The target is the tRNA-binding domain of the phenylalanine--tRNA ligase beta subunit from Bifidobacterium longum.

Target sequence: SQVTGPIVVGYVVDATPEPQKNGKTINWCHVDCGDEWNETDEDGNKVPRGIICGAPNMKAGEKVVVTLPGAVLPGDFKIEPRKTYGHISNGMCASERELGLGDNHNGIILLRQYGFSEAEYE

Starting minibinder: MSVEEELEEFLRLAERDARTPEGRRRVRREFLRFLARNGDKNSPAVRNALQEAIRAFREARRR

Predicted starting complex, target first:
Amino acid sequence: SQVTGPIVVGYVVDATPEPQKNGKTINWCHVDCGDEWNETDEDGNKVPRGIICGAPNMKAGEKVVVTLPGAVLPGDFKIEPRKTYGHISNGMCASERELGLGDNHNGIILLRQYGFSEAEYE
Amino acid sequence: MSVEEELEEFLRLAERDARTPEGRRRVRREFLRFLARNGDKNSPAVRNALQEAIRAFREARRR
Repeated sequence: SQVTGPIVVGYVVDATPEPQKNGKTINWCHVDCGDEWNETDEDGNKVPRGIICGAPNMKAGEKVVVTLPGAVLPGDFKIEPRKTYGHISNGMCASERELGLGDNHNGIILLRQYGFSEAEYE
Repeated sequence: MSVEEELEEFLRLAERDARTPEGRRRVRREFLRFLARNGDKNSPAVRNALQEAIRAFREARRR
């Protein structure tokens, strides 16, 4: 199985926690994916994408891997816009397992931890 | 180094190291570091690198 379609890196501009009736908290996020992949508002301006993320490690200021509508992930898993939790989520922030990169599914990939973390290991 | 040069280096690593579980772990780690350095460029090279990392990981699991 191949991975196809738009998968990009995004910057989490803001993440608003929204507690749910089941006791879990999800984040309503705006993720800047660059002008090519950002959403277009009513004035024609490019704006960060609205994305729902239930991962416990989601936080504003992080860099994440965003799978966009039209992407197909391992297992023939197609990414589509979803109306969920009172919002339209126009993408998904991915974990290593969802991308087929390993078995880690404890949260989404946070790319900042790979930048300088080994140089600052001590 | 340009993104294209980093991609070529990553592809050599993936081809060399995909044959063992330890090598695949290195390929995955280096791919994620590549994204961390180049993610704001959002280019076809980044997408190609992702697909090659996944292919390397899955191909070796067949053994």

All structures and changes in binding described here are computed, not measured.

## Variant 1

What does L35V, in the binder's second helix, do to the starting design?

Prediction: Binding is reduced. L35 rests against target V9 and L111, whereas the valine variant cannot be placed reliably. The shorter side chain may leave this hydrophobic contact underfilled, at least among its present neighbors.

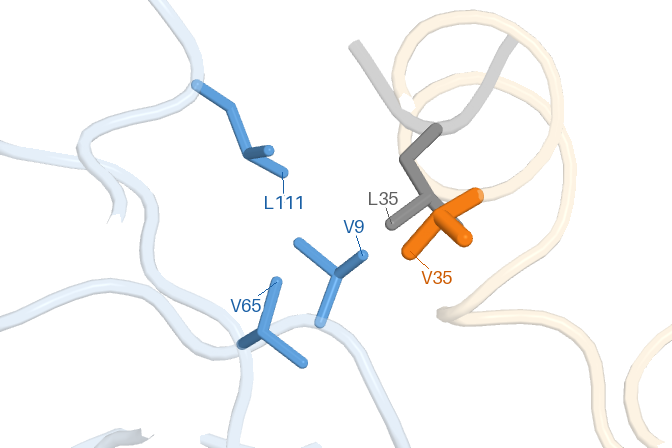
L35V near target V9, V65 and L111, with the old side chain gray, the new one orange and target residues blue. In every panel, a dashed line is a polar contact in that particular model; the text goes by what most predictions agree on, which may be fewer bonds.

## Variant 2

How does R29L+F31W, also in the second helix, compare with the start?

Prediction: It is inferior by the score, and its pose is uncertain. R29 has no stable contact to lose, but F31 touches target L101. Tryptophan may be too bulky there, although either substitution could be responsible.

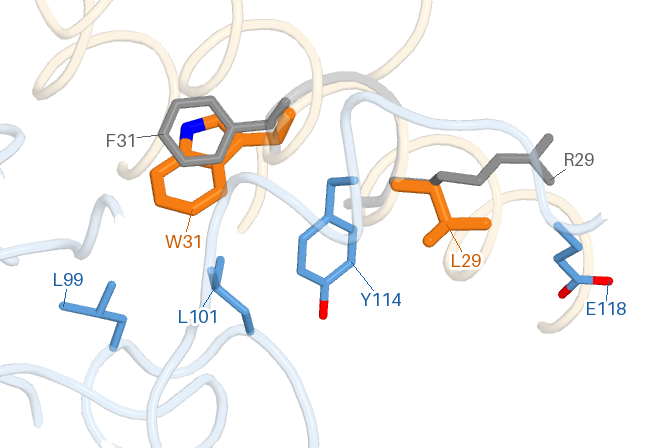
R29L+F31W near target L99, L101, Y114 and E118.

## Variant 3

What follows from A36V+R58Y, in the second and third helices?

Prediction: Binding is reduced, so the start remains the running best. Originally A36 meets target L111 and R58 meets target P74. The variant has no dependable pose, so contacts cannot show which replacement is poorly tolerated.

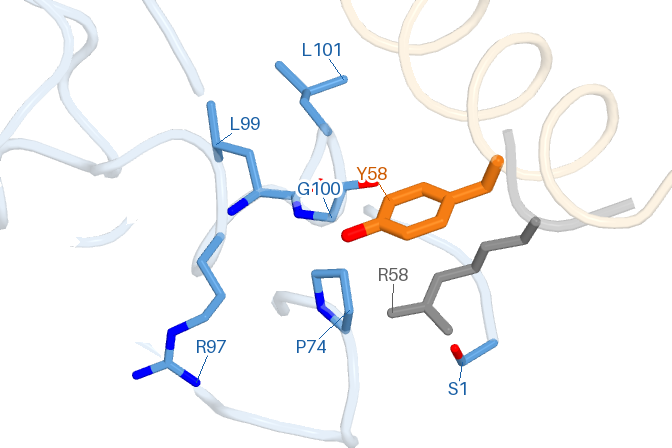
R58Y, laid onto the earlier design's pose, near target P74, G100 and L101.

## Variant 4

How does the third helix respond to A53L+R58L?

Prediction: Binding is essentially unchanged, and neither substitution is kept. L58 preserves the arginine's contact with target P74. L53 reaches target L101, which alanine does not, but binder F31 loses that same partner. One hydrophobic contact seems simply to replace another.

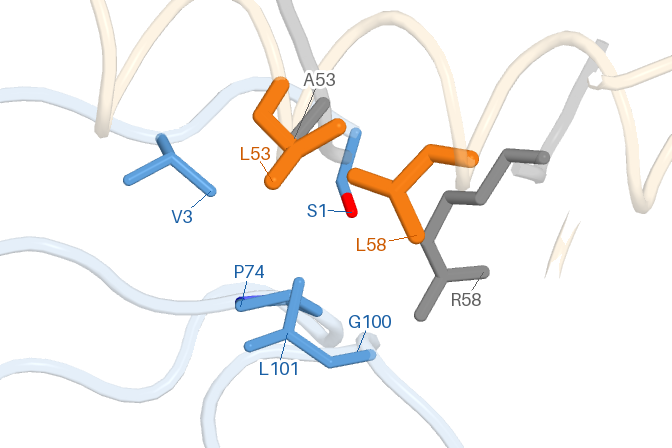
A53L+R58L near target V3, P74 and L101.

## Variant 5

Where does F31V+I54M+R58Y stand against the start?

Prediction: It is about level by the score and is set aside. Y58 extends beyond target P74 to V3 and G100, hydrogen bonding to the G100 backbone. However, V31 gives up target L101, and M54 keeps target V3 but loses L99. Gains and losses plausibly cancel, and tyrosine at 58 appears tolerable.

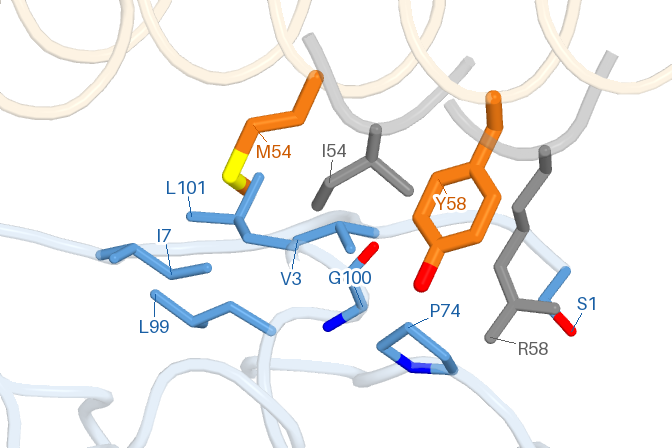
I54M+R58Y near target V3, P74, L99 and G100.

## Variant 6

What is the effect of D17E+R28K, in the first and second helices?

Prediction: Binding is improved, making this the running best. R28 lies against target L101 and hydrogen bonds to its backbone. K28 keeps the side-by-side contact but trades the hydrogen bond for a salt bridge with target E96. Binder R29, L32 and R47 also pick up target Y114, L111 and W37, respectively. Position 17 stays off the interface, so lysine is the likelier cause, though it is not tested alone.

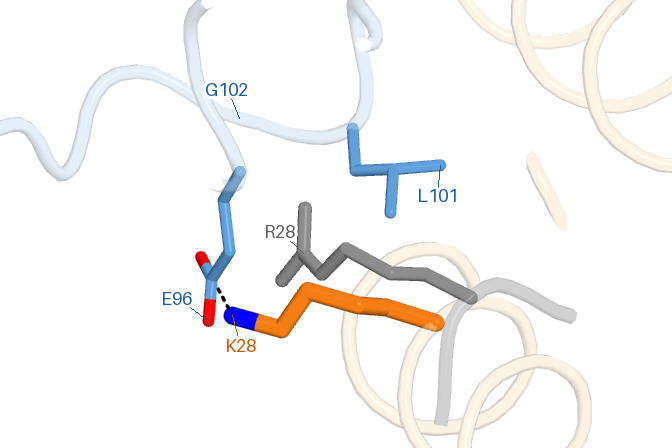
R28K near target E96, L101 and G102.

## Variant 7

What happens when L32F+P44R alters the second and third helices?

Prediction: The variant is superior by the score, and both substitutions carry forward. L32 touches target I109, L111 and Y114, and F32 adds L101 and E96. The pose shifts, bringing binder S43 to target W37 and binder V46 to target I7, while a few other contacts lapse. The aromatic ring probably fills this largely hydrophobic patch more completely. Position 44 has no lasting contact, but an indirect contribution is possible.

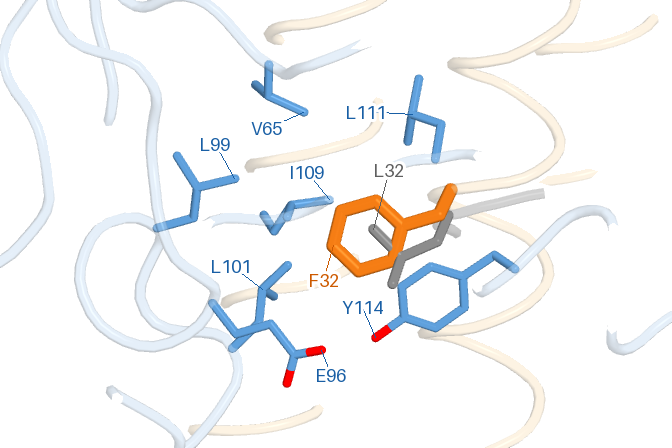
L32F among target E96, L101, I109, L111 and Y114.

## Variant 8

How does the running best take R29L+R33Y+V46A?

Prediction: Binding is greatly reduced, and no trustworthy pose emerges. Beforehand, R29 grazes target Y114, R33 has no regular partner, and V46 sits against target I7. Trimming that valine could weaken the packing, and removing the arginines could matter on an acidic target, but these effects cannot be separated.

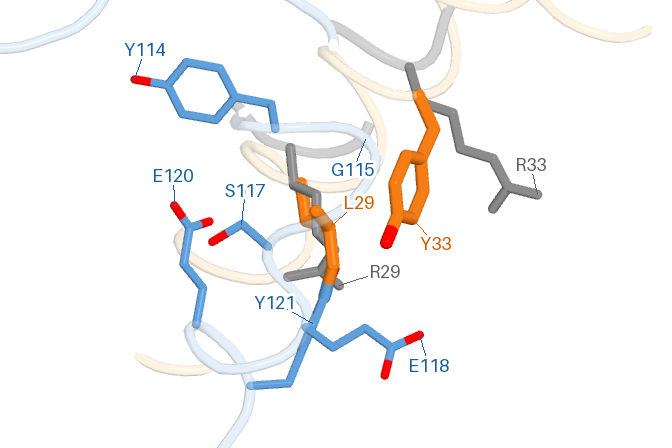
R29L+R33Y near target Y114, E118, E120 and Y121.

## Variant 9

What does R33E+A53Y, in the second and third helices, do?

Prediction: Binding is reduced. E33 gains target Y114 and G115, while Y53 loses alanine's faint contact with target L101. The pose moves, gaining backbone hydrogen bonds from binder N42 but separating binder F31, S43 and V46 from their partners. The lost packing may outweigh the gains, and glutamate may sit poorly near the target's acidic residues.

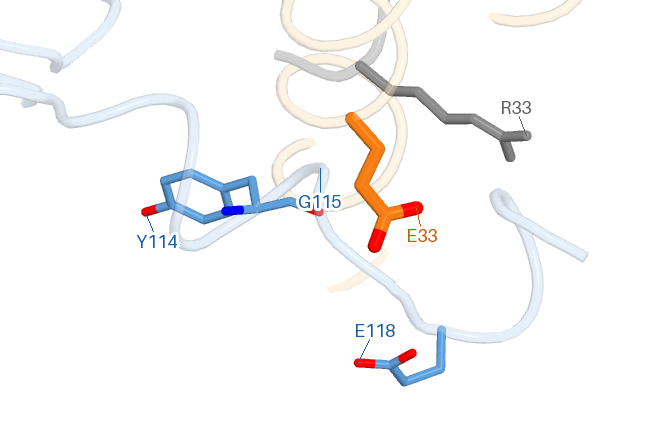
R33E near target Y114, G115 and E118.

## Variant 10

How does L35Q+Q51A, again spanning these helices, fare?

Prediction: It is far inferior by the score, with an unresolved pose. L35 lightly contacts target V9, V65 and L111, a greasy setting for a polar amide. Q51 lies along target Q2 and V3 and hydrogen bonds to the V3 backbone, which an alanine side chain cannot do. Either change could explain the drop.

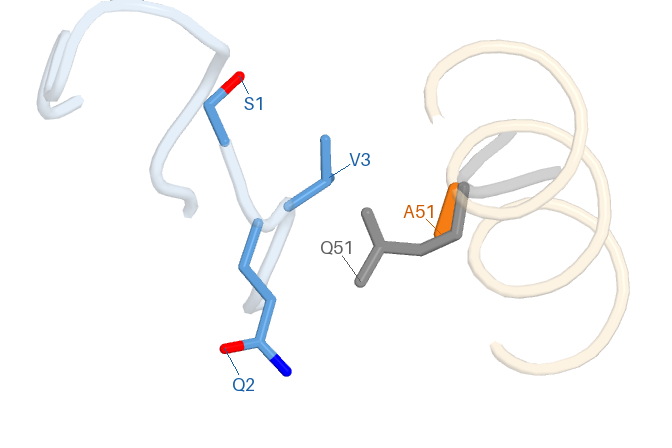
Q51A, laid onto the earlier design's pose, near target S1, Q2 and V3.

## Variant 11

What comes of S43F+R47Y+L50I in the third helix?

Prediction: Binding is sharply reduced. F43 retains target W37. Y47 keeps target V3 but loses T4 and the arginine's hydrogen bond to the G5 backbone. I50 exchanges target V3, L99 and L101 for I7, which binder V46 now misses. Losing leucine's reach across that hydrophobic cluster is a plausible cause, though not an isolated one.

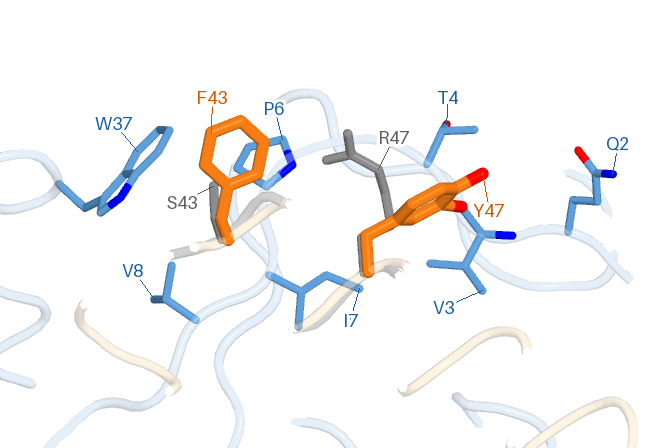
S43F+R47Y near target V3, T4, P6 and W37.

## Variant 12

What happens with L35V+D40Q in the second helix, plus R47A in the third?

Prediction: Binding is improved, and all three enter the running best. D40 only brushes target V9, whereas Q40 nestles against V9 and C33 and hydrogen bonds to the target backbone at V9 and D32. An amide can donate such bonds, which a charged aspartate side chain cannot.

V35 stays lightly against target V9 and V65, and A47 retains only target T4. Binder F32 gains target V65, and binder S43 gains target P6. Glutamine is the most evident source of the gain, but that is an inference. L35V is unfavorable alone in variant 1, so its effect may depend on its surroundings.

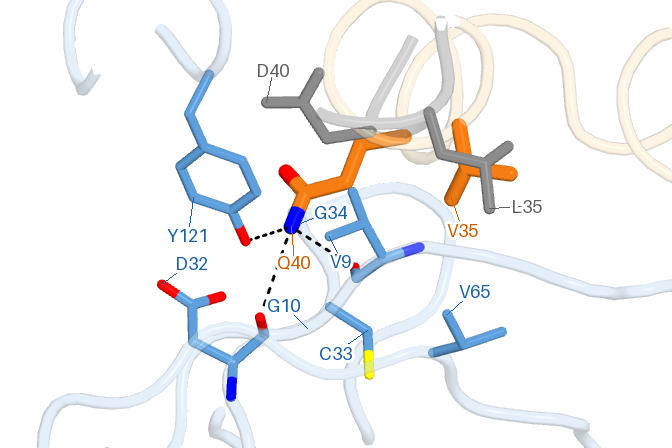
L35V+D40Q near target V9, D32, C33 and V65.

## Variant 13

How does G39K+A53G, in the second and third helices, affect the running best?

Prediction: Binding is reduced by a wide margin. G39 makes a backbone-to-backbone hydrogen bond with target V9. In a shifted pose, K39 instead bonds to the target E122 backbone and approaches the like charge of target K63. G53 loses target L101, as does binder F31. Charge repulsion and a helix loosened by glycine could both contribute.

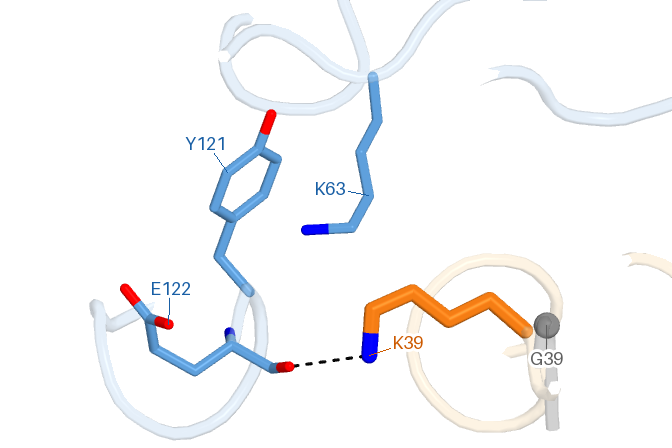
G39K near target K63, Y121 and E122, with the old binder laid onto the new pose.

## Variant 14

What does A36E do on its own in the second helix?

Prediction: Binding is about unchanged, and alanine stays. A36 now touches target F116. Glutamate keeps that contact, adds target L111 and forms a salt bridge with target K63. The cost of stripping water from the charge may offset the new pairing.

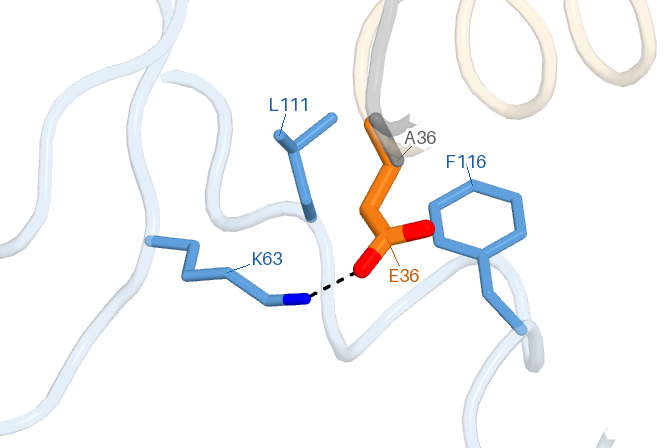
A36E near target K63, L111 and F116.

## Variant 15

How does R29M+A36F, in the same helix, compare?

Prediction: It roughly ties by the score and is not adopted. M29 stays against target Y114 but lacks the arginine's hydrogen bond to its backbone. F36 spreads from target F116 to K63, L111 and Y121. These effects may cancel, or, as variant 14 suggests, extra contacts from position 36 may be worth little.

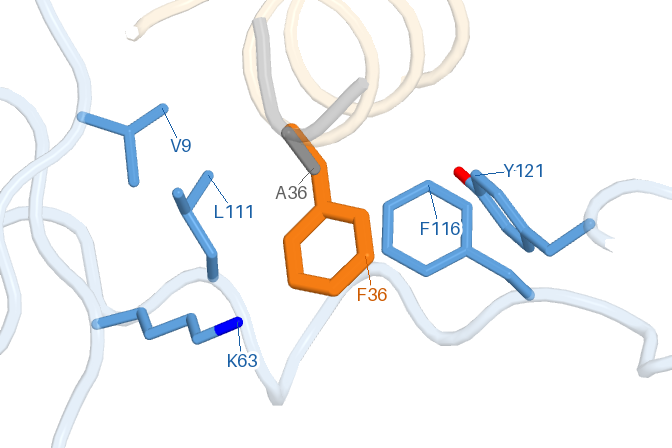
A36F near target K63, L111, F116 and Y121.

## Variant 16

What results from R33D+Q40L+A53L, across the second and third helices?

Prediction: Binding is strongly reduced. R33 by now forms a salt bridge with target E120, while D33 merely skims target F116. L40 touches target V9 but cannot make glutamine's hydrogen bonds. L53 meets target L101, as in the neutral variant 4, so the lost polar interactions are the likelier explanation.

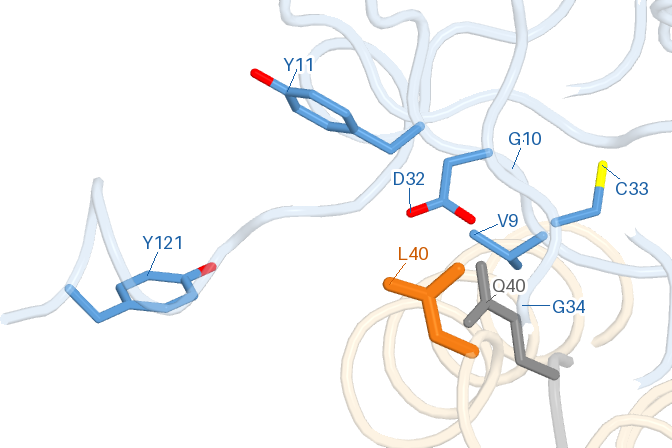
Q40L near target V9, D32 and C33.

## Variant 17

Where does K28E+F57L, in the same two helices, leave the design?

Prediction: It is inferior by the score. K28 pairs with target E96 and touches L101, whereas E28 sets a negative charge beside E96. Position 57 contacts target L101 only weakly with either side chain, and binder Q40 loses its bond to target D32. The charge reversal probably accounts for much of the decline.

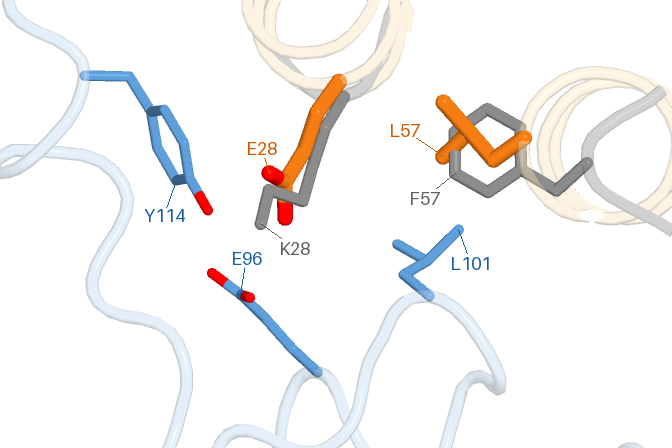
K28E+F57L near target E96, L101 and Y114.

## Variant 18

What is the effect of S43P, near the start of the third helix?

Prediction: Binding is greatly improved, and the proline is kept. S43 touches target P6 and W37, while P43 retains only P6. Elsewhere, binder R25, R29 and V35 gain target Y114, F116 and I7, respectively, although binder G39 and Q40 lose contacts with target V9. These exchanges do not clearly explain so large a gain. Proline often suits a helix's first turn and may hold this segment in a favorable shape.

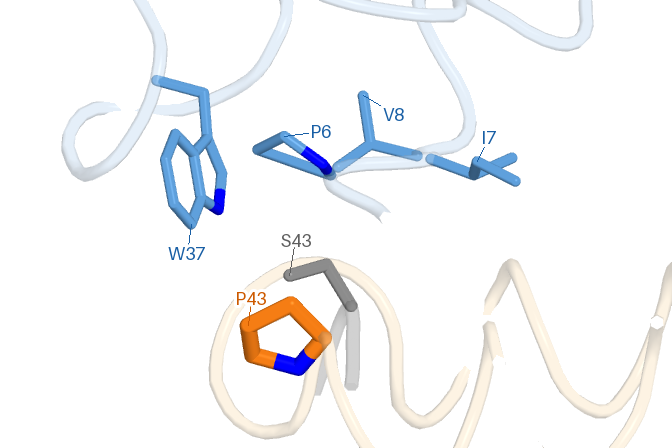
S43P near target P6, I7, V8 and W37.

## The overall best

Variant 18 carries D17E+R28K+L32F+L35V+D40Q+S43P+P44R+R47A. It is far superior to the start by the score, and its interface is modelled with confidence.

Final sequence: MSVEEELEEFLRLAEREARTPEGRRRVKREFFRFVARNGQKNPRAVANALQEAIRAFREARRR

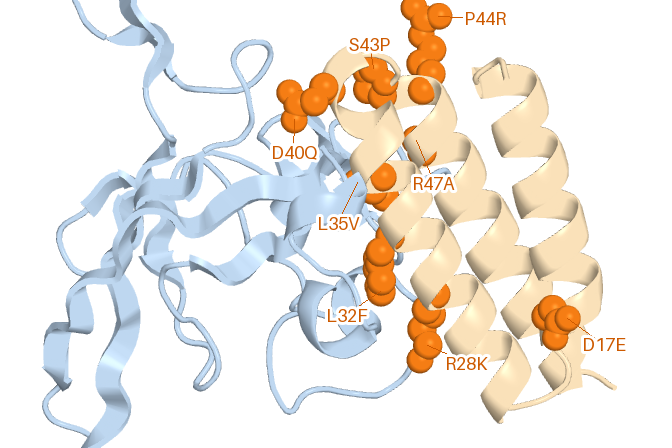
The final complex, with the target pale blue, the binder pale orange and side chains that differ from the start as orange spheres.

## What this target wants

The predictions favor a hydrophobic center on the binder's second and third helices. An aromatic F32 covers target V65, L101, I109, L111, Y114 and F116. Binder F31, L50 and F57 gather around target L101, with L50 also reaching V3 and L99. Smaller nonpolar side chains at binder positions 35 and 46 meet the target strand around I7.

At the edges, the favored binder residues are positive charges and hydrogen bond donors. K28 pairs with target E96, R29 and R33 pair with target E120, and Q40 and Q51 bond to the target backbone at C33 and V3. Proline at binder position 43 gives the clearest predicted gain from a single substitution. Larger side chains at binder positions 36 and 58 add contacts without evident benefit.

The predictions argue against acidic residues at binder positions 28 and 33, lysine at 39, a polar side chain at 35, isoleucine at 50, and removal of the amides at 40 and 51. Each appears only alongside other substitutions, so these cautions remain inferences.